# Shaping a nanobody against a DUF2249 protein

The target is a DUF2249 domain-containing protein from Oxalobacteraceae, and the sequence used may be one domain of it.

Target sequence: MSAATAAAAFLDVSGLLPPEPMERILEALATLPPDMALQVLIDREPFPLYRVLERHAYRHRLTPRDDGRFDLAIQKRSCNEH

Starting nanobody (VHH): EVQLVESGGGVVQPGGSLRLSCAASGFTFSSYSMSWVRQAPGKGPEWVSRINSNGNLTYYADSVKGRFTISRDNSKNTLYLQMNSLRPEDTALYYCARWDYKSKVFISSSQGTLVTVSS

Predicted starting complex, target first:
């Protein structure tokens, strides 16, 4: 019944000055359920974030947009992944 | 349990109109900011519009300004998106999402409603 209700969270940090984008992403990840994907809109590629994501077993996908901003998808690695 | 159920999607020709609805239950609807987010095939999500809890402040992405109107009826626990002058690039799954005060993000818990704009 609830399999069709997989939740996703949406965070727009475009227009925010460092360090707010990274702080908001980390705050959201710390408070969301581990099975919930976080979809982020961000102005610049957040290189410092990637080491933190790896340390806490998150995977990510960064996709550039035509307008120069980025879509960043973050999800916790499942227990069945290597 | 928080539930959001979108409806009103369909197939429409360019220049047409659709009105999307999002029925809310399991929470005090009038206390929450709400949002419409869309995702076209193969692309990331686009934040389309936002509306505050009493409906007097709205925000629109540049791509939809002047064509789309967000509204809410707190007595019916329903969020709306009126979409006019539809274009092929508006083709997407449309989701409604609720502001989450703890995580400070908008959260959707549904499959969305599909809008297809094609000749």
């Amino acid at each position: 019944m609830s399999a069709a209700t997989a939740a996703a969270a949406f965070l727009d940090v475009s227009g925010l000055l460092p360090p707010e984008p990274m702080e908001r992403i980390l705050e959201a990840l710390a408070t969301l359920p581990p099975d919930m994907a976080l979809q982020v809109l961000i102005d610049r590629e957040p290189f410092p974030l990637y080491r933190v994501l790896e340390r806490h077993a998150y995977r990510h996908r960064l996709t550039p947009r035509d307008d120069g901003r980025f879509d960043l998808a973050i999800q916790k690695r499942s227990c069945n992944e290597h | 349990e928080v539930q959001l159920v979108e409806s009103g999607g369909g197939v429409v020709q360019p220049g047409g109109s659709l009105r999307l609805s999002c029925a809310a239950s399991g929470f005090t609807f009038s206390s929450y900011s709400m949002s419409w987010v869309r995702q076209a095939p193969g692309k990331g999500p686009e934040w389309v519009s936002r509306i505050n809890s009493n409906g007097n402040l709205t925000y629109y992405a540049d791509s939809v300004k002047g064509r789309f109107t967000i509204s809410r009826d707190n007595s019916k626990n329903t969020l709306y998106l009126q979409m006019n002058s539809l274009r092929p690039e508006d083709t997407a799954l449309y989701y409604c999402a609720r502001w989450d005060y703890k995580s400070k993000v908008f959260i959707s818990s549904s499959q969305g409603t599909l809008v297809t704009v094609s000749s």

Residues are numbered sequentially along each chain, not by an antibody scheme. All structures and binding effects here are predicted by computer, not measured in a laboratory.

The site combines strands with a neighbouring helix. In the starting complex, binder F106 and S108 form backbone hydrogen bonds with F10 and A8 on a target strand, and binder V37, P45 and W47 gather around target F10. Binder V105 rests on a hydrophobic patch formed by target A9, L11 and L32, while binder K102 and K104 reach T31 and E27 on the target helix.

## Design 1

Binder I107 lies against target A9 and M36, and S108 bonds to the backbone of target A8. What happens with I107W and S108T?

Result: The design is much less likely to bind, by the model, and has no reliable pose. Tryptophan may be too bulky, or threonine's branch may disturb the backbone pairing. The starting design remains the running best.

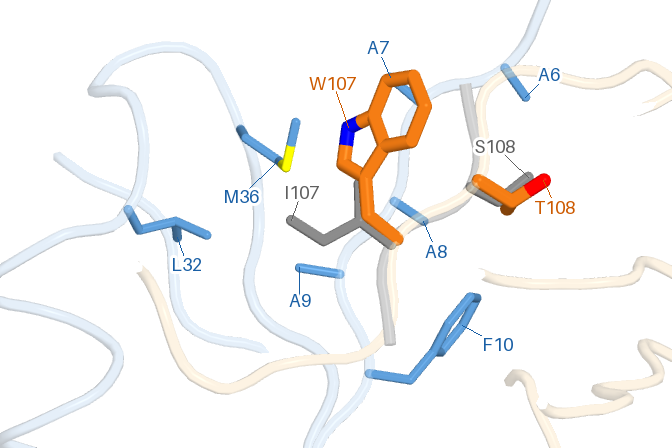
I107W and S108T near target A8, A9 and M36, with old side chains gray, new ones orange and target residues blue. These views use one predicted model apiece and draw its polar contacts as dashes; a bond that most other predictions lack is treated as absent in the text.

## Design 2

Binder S103 touches target L32, and K104 forms a salt bridge with target E27. What do S103A and K104R do?

Result: Predicted affinity increases, and this becomes the running best. A103 touches both T31 and L32 of the target. R104 keeps the salt bridge, lies against target R24 and gains a hydrogen bond to it involving the backbone. These contacts appear to outweigh the repulsion between the two arginines, although either change could supply the gain.

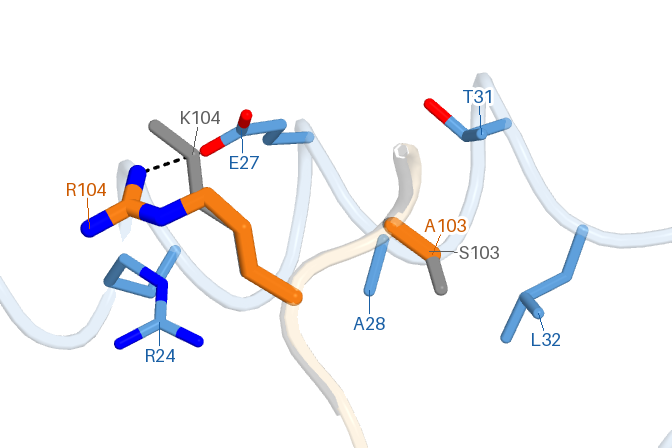
S103A and K104R beside target R24, E27, T31 and L32.

## Design 3

Binder F106 pairs its backbone with that of target F10. How does F106W fare?

Result: The modelled interaction gets stronger, and the change is carried forward. W106 retains the hydrogen bond and now also rests against F10, probably because its larger ring system reaches further.

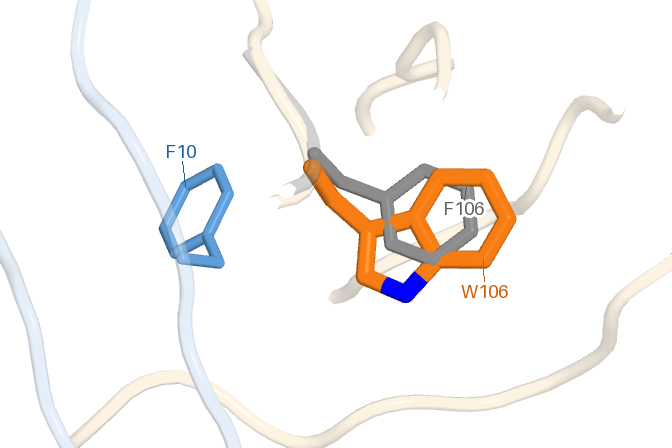
F106W beside target F10.

## Design 4

Binder K102 leans on target T31. What is the effect of K102R?

Result: Predicted affinity is about the same, and the running best keeps lysine. R102 also touches T31 and finds no new partner, which suggests that either long, positive side chain serves here.

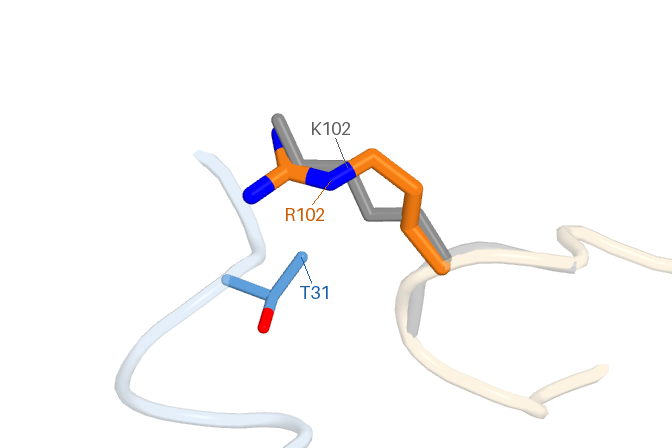
K102R beside target T31.

## Design 5

Binder V105 sits on target A9, L11 and L32, while S108 pairs with target A8. What follows from V105I and S108R?

Result: This is expected to be a much weaker binder, and neither change is kept. The model cannot place it with confidence. Isoleucine's extra carbon may fit the patch poorly, or the long, charged arginine may disrupt the strand pairing.

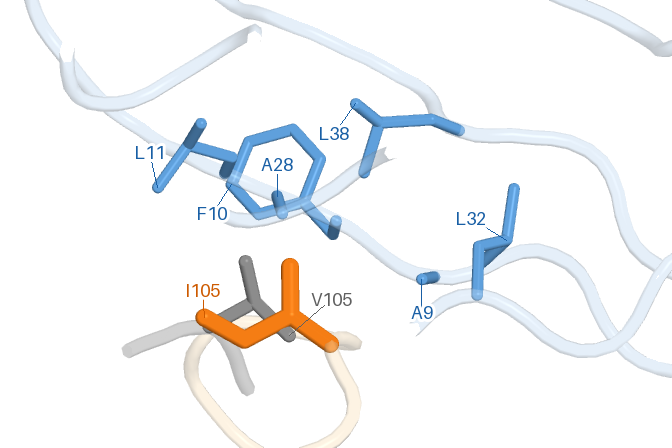
V105I among target A9, L11 and L32.

## Design 6

With binder V105 still on that patch and S108 still bonded to target A8, what about V105F and S108L?

Result: Predicted affinity decreases, so the running best stands. F105 keeps valine's partners and adds target A28 and L38, while L108 keeps the backbone bond and touches target F10. However, binder A103 loses target L32. The larger ring may displace its own loop, a reminder that extra contacts need not mean a better fit.

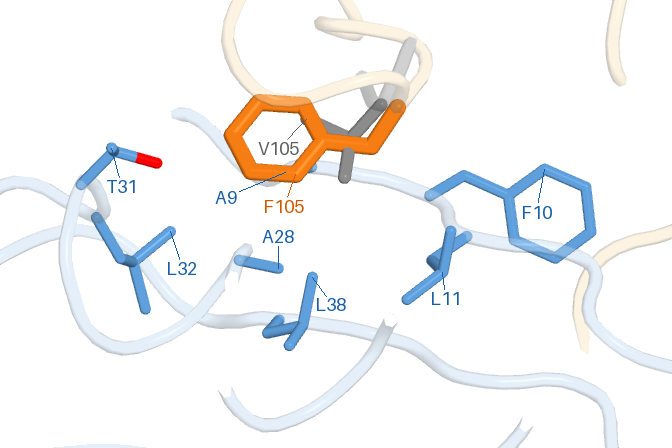
V105F among target A9, L11, A28, L32 and L38.

## Design 7

Binder L57 has no consistent target contact, and I107 now touches target M36. What comes of L57Y and I107A?

Result: The design is more likely to bind, by the model, and both changes join the running best. Y57 has no stable target partner either, and A107 only grazes target A8 and A9. Elsewhere, binder Q39 gains a hydrogen bond to target Q39 and binder W47 picks up target L11 and D12, though W106 no longer packs against target F10. A smaller residue at 107 may let the nanobody settle differently, but its effect cannot be separated from that of L57Y.

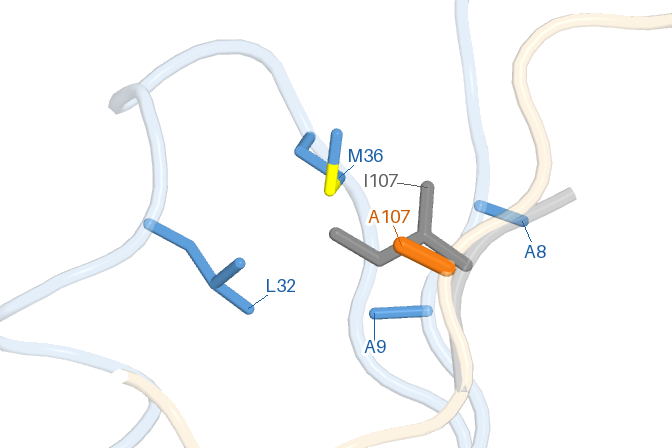
I107A near target A8, A9 and M36.

## Design 8

Binder W99 only brushes target R24, and V105 covers target A9, L11 and L32. How do W99D and V105F turn out?

Result: The modelled interaction gets much weaker, with no dependable pose, and both changes are dropped. Phenylalanine still allows a pose in design 6, so losing W99 may add to the damage, perhaps by removing support for the binding loop.

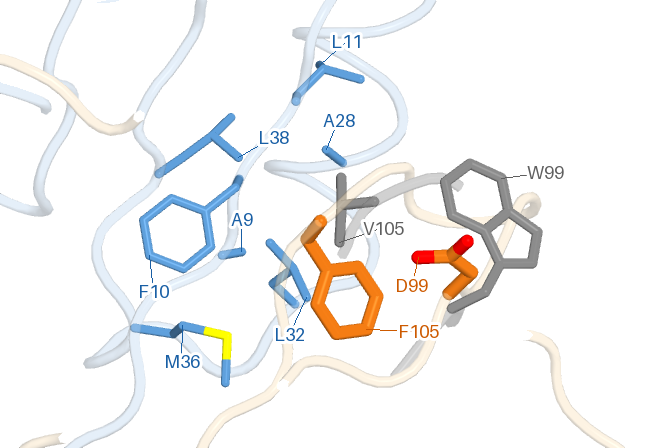
W99D and V105F, laid onto the earlier design's pose, with target A9, L11 and L32.

## Design 9

Binder A103 touches target T31 and L32, and R104 engages target R24 and E27. What happens with A103S and R104G?

Result: Predicted affinity decreases sharply, and the running best stays. No convincing complex emerges. Serine is accommodated at 103 in the starting design, so glycine is the likelier cause: it cannot form the salt bridge and makes the loop more flexible.

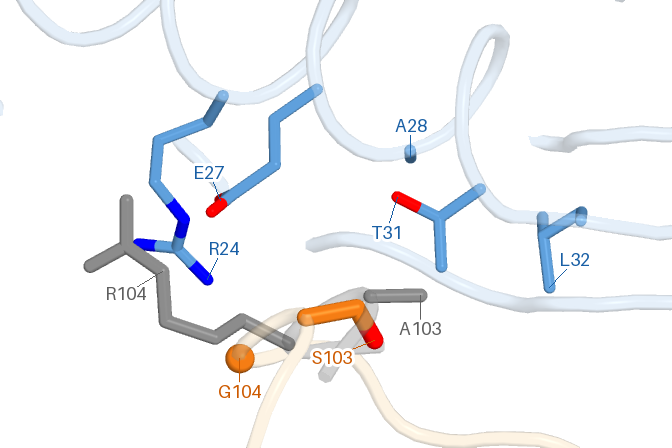
A103S and R104G, laid onto the earlier design's pose, near target R24, E27, T31 and L32.

## Design 10

Binder R104 makes the salt bridge to target E27, and S108 bonds to target A8. What do R104F and S108R bring?

Result: By the model, binding is far less likely and the pose uncertain, so the pair is discarded. Phenylalanine has no charge to offer E27, and an arginine at 108 is probably too distant to take over.

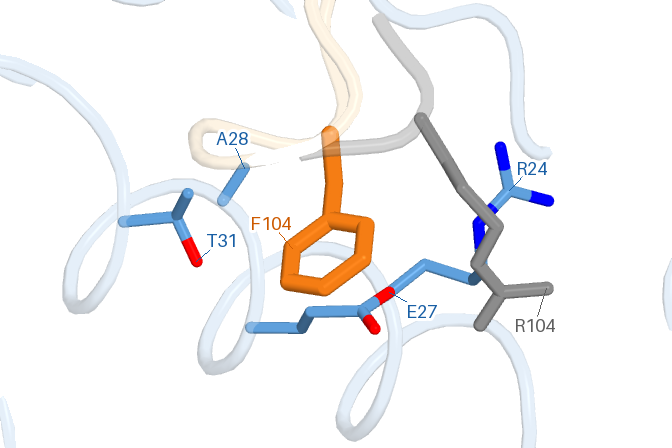
R104F, laid onto the earlier design's pose, beside target R24 and E27.

## Design 11

Binder W106 holds a backbone hydrogen bond with target F10. What if W106F restores the starting residue?

Result: A much weaker binder is expected, and tryptophan stays. The model finds no trustworthy pose, although phenylalanine makes the same backbone bond in the starting design. The contacts do not explain so large a drop; the changes of design 7 may have increased the reliance on tryptophan.

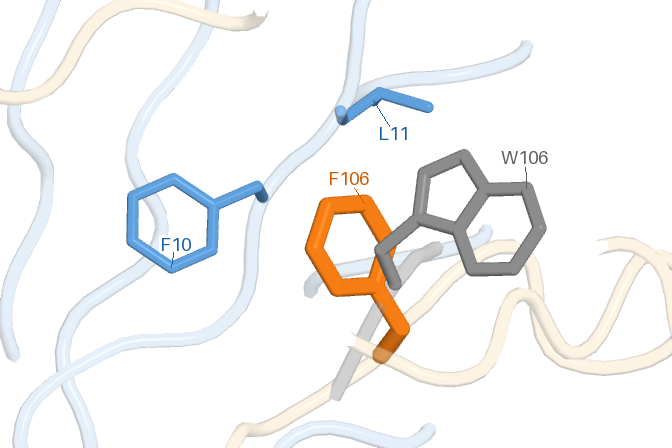
W106F near target F10 and L11.

## Design 12

Binder W106 pairs with target F10, and A107 lightly touches target A8 and A9. How do W106Y and A107S fare?

Result: The modelled interaction gets far weaker, and neither change is adopted. The nanobody shifts, leaving both new residues without lasting target contacts. The bond between binder Q39 and target Q39 disappears, as does binder Y95's contact with target F10. Losing tryptophan may be enough to explain this, given design 11.

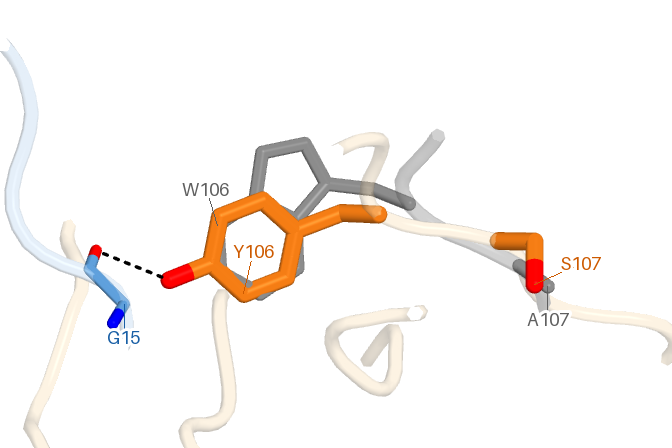
W106Y and A107S with target G15, the old binder laid onto the new pose.

## Design 13

Binder A103 rests on target T31 and L32, and V105 on target A9, L11 and L32. What is the effect of A103T and V105I?

Result: Predicted affinity decreases greatly, leaving the running best in place. T103 touches only T31, and I105 touches target A9 and A28. Both lose L32, position 105 also loses L11, and the bond between the two Q39 residues goes. Even modest added bulk seems to unseat the loop from the hydrophobic patch.

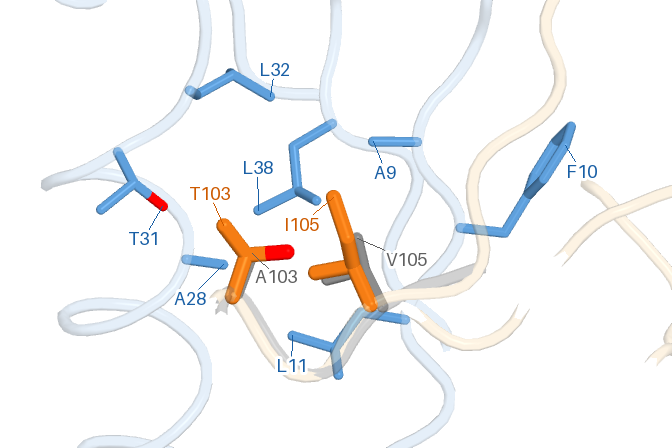
A103T and V105I near target A9, L11, A28, T31 and L32.

## Design 14

Binder R104 meets target R24 and E27, next to V105 on the hydrophobic patch. What follows from R104Y and V105L?

Result: The model rates this design much less likely to bind and cannot settle on a pose, so it is set aside. Tyrosine removes the positive charge, while leucine is longer than valine and branches differently. Either could be responsible.

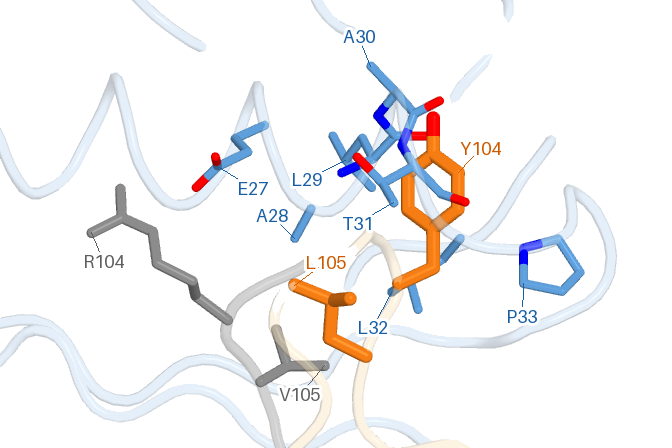
R104Y and V105L, laid onto the earlier design's pose, near target E27, A28 and L32.

## Design 15

Binder R104 hydrogen-bonds to target R24 and pairs its charge with target E27. What does R104K do on its own?

Result: The modelled interaction gets weaker, and arginine is retained. K104 preserves the salt bridge as well as the hydrogen bond and packing with R24, so the contacts do not readily explain the difference. Arginine's broad, flat tip may simply fit this part of the helix better.

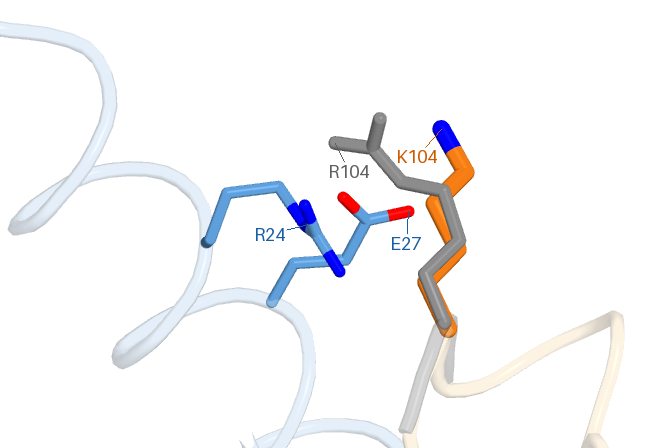
R104K beside target R24 and E27.

## Design 16

Binder W106 bonds to target F10 through its backbone. How does W106N turn out?

Result: Predicted affinity decreases steeply, no reliable pose is found, and the change is dropped. Asparagine has the same backbone groups, so the side chain evidently matters. Tryptophan's large surface may hold the loop in a shape that can pair with the strand.

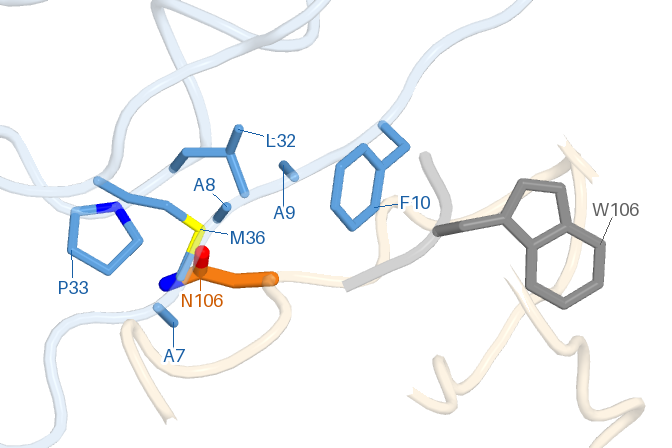
W106N, laid onto the earlier design's pose, near target A8, A9 and F10.

## Design 17

Binder R104 contacts target R24 and E27, while A107 skims target A8 and A9. What comes of R104G and A107V?

Result: This is expected to be a far weaker binder, and the running best is unchanged. Its position on the target is uncertain, as in design 9. The glycine common to both points to lost helix contacts, though valine may contribute.

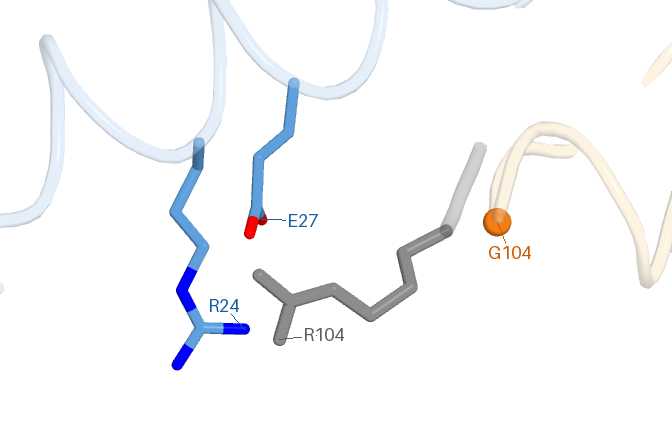
R104G beside target R24 and E27.

## Design 18

Binder A107 sits lightly on target A8 and A9, and S108 pairs with the A8 backbone. What happens with A107S and S108T?

Result: Binding becomes much less likely, by the model, and neither change is kept. S107 faintly touches target A8, A9, L32 and M36, and T108 keeps the backbone bond, but the bond between the two Q39 residues is lost. The added hydroxyl or methyl group may alter how the nanobody sits, though the contacts only partly explain such a large drop.

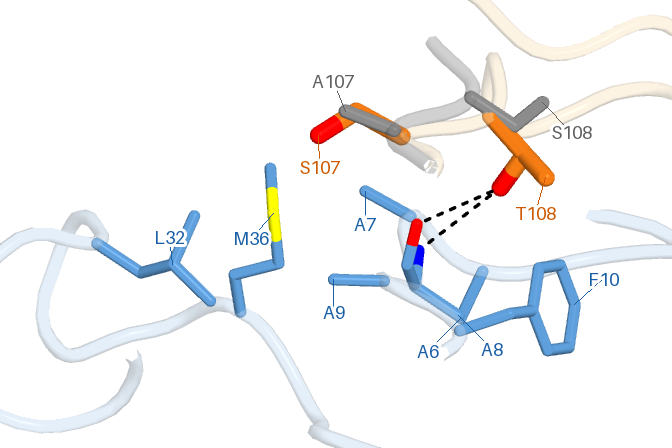
A107S and S108T near target A8, A9, L32 and M36.

## Design 19

Binder V105 lies on target A9, L11 and L32, and S108 bonds to target A8. What do V105Y and S108V do?

Result: The modelled interaction gets much weaker, so the running best holds. Both positions keep their contacts, and Y105 adds target A28. Binder W106 and S110 gain packing with target F10 and T5, respectively, but binder W47 loses target F10 and L11, and the Q39 bond breaks. The loop may be accommodating the new side chains at the expense of the framework's fit.

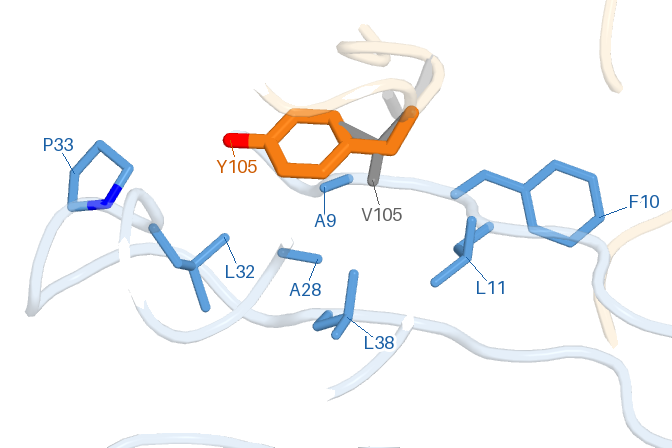
V105Y among target A9, L11, A28 and L32.

## The overall best

Design 7 is the overall best, carrying L57Y, S103A, K104R, F106W and I107A. It is expected to be a much stronger binder than the starting nanobody, and its interface is predicted with confidence.

Final sequence: EVQLVESGGGVVQPGGSLRLSCAASGFTFSSYSMSWVRQAPGKGPEWVSRINSNGNYTYYADSVKGRFTISRDNSKNTLYLQMNSLRPEDTALYYCARWDYKARVWASSSQGTLVTVSS

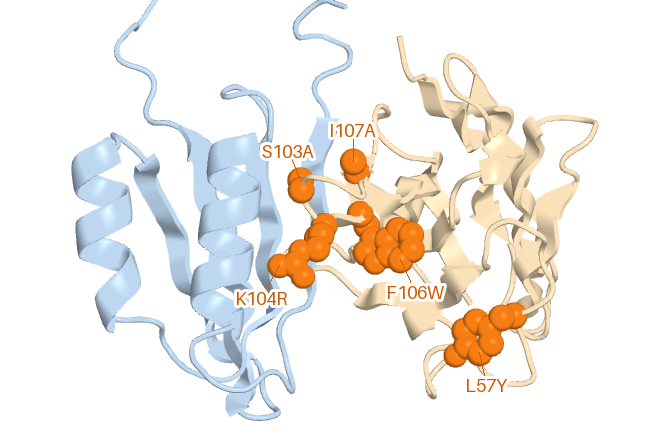
The whole final complex, with the target pale blue, the binder pale orange and side chains that differ from the start as orange spheres.

## What does this target want from a binder?

The predictions favor a loop that pairs with the target strand, with binder positions 106 and 108 bonding to the backbone of target F10 and A8. The nanobody framework completes the interface: V37, P45, W47 and Y95 surround target F10, and binder Q39 hydrogen-bonds to target Q39.

Among the loop's side chains, the clearest preferences come from single changes. Tryptophan is favored at 106, even over phenylalanine. Arginine is favored at 104, facing target E27 and R24, with lysine second. At 102, lysine and arginine do about equally well.

The other loop positions appear to suit small residues: alanine at 103 against target T31 and L32, valine at 105 on target A9, L11 and L32, alanine at 107 and serine at 108. These preferences are less certain, because each rests on paired changes.

The predictions argue against removing the positive charge at 104, replacing W106, or enlarging 105 or 108. They also caution against bulk that gains local contacts while costing the binder its existing hold on target F10, L11, L32 or Q39.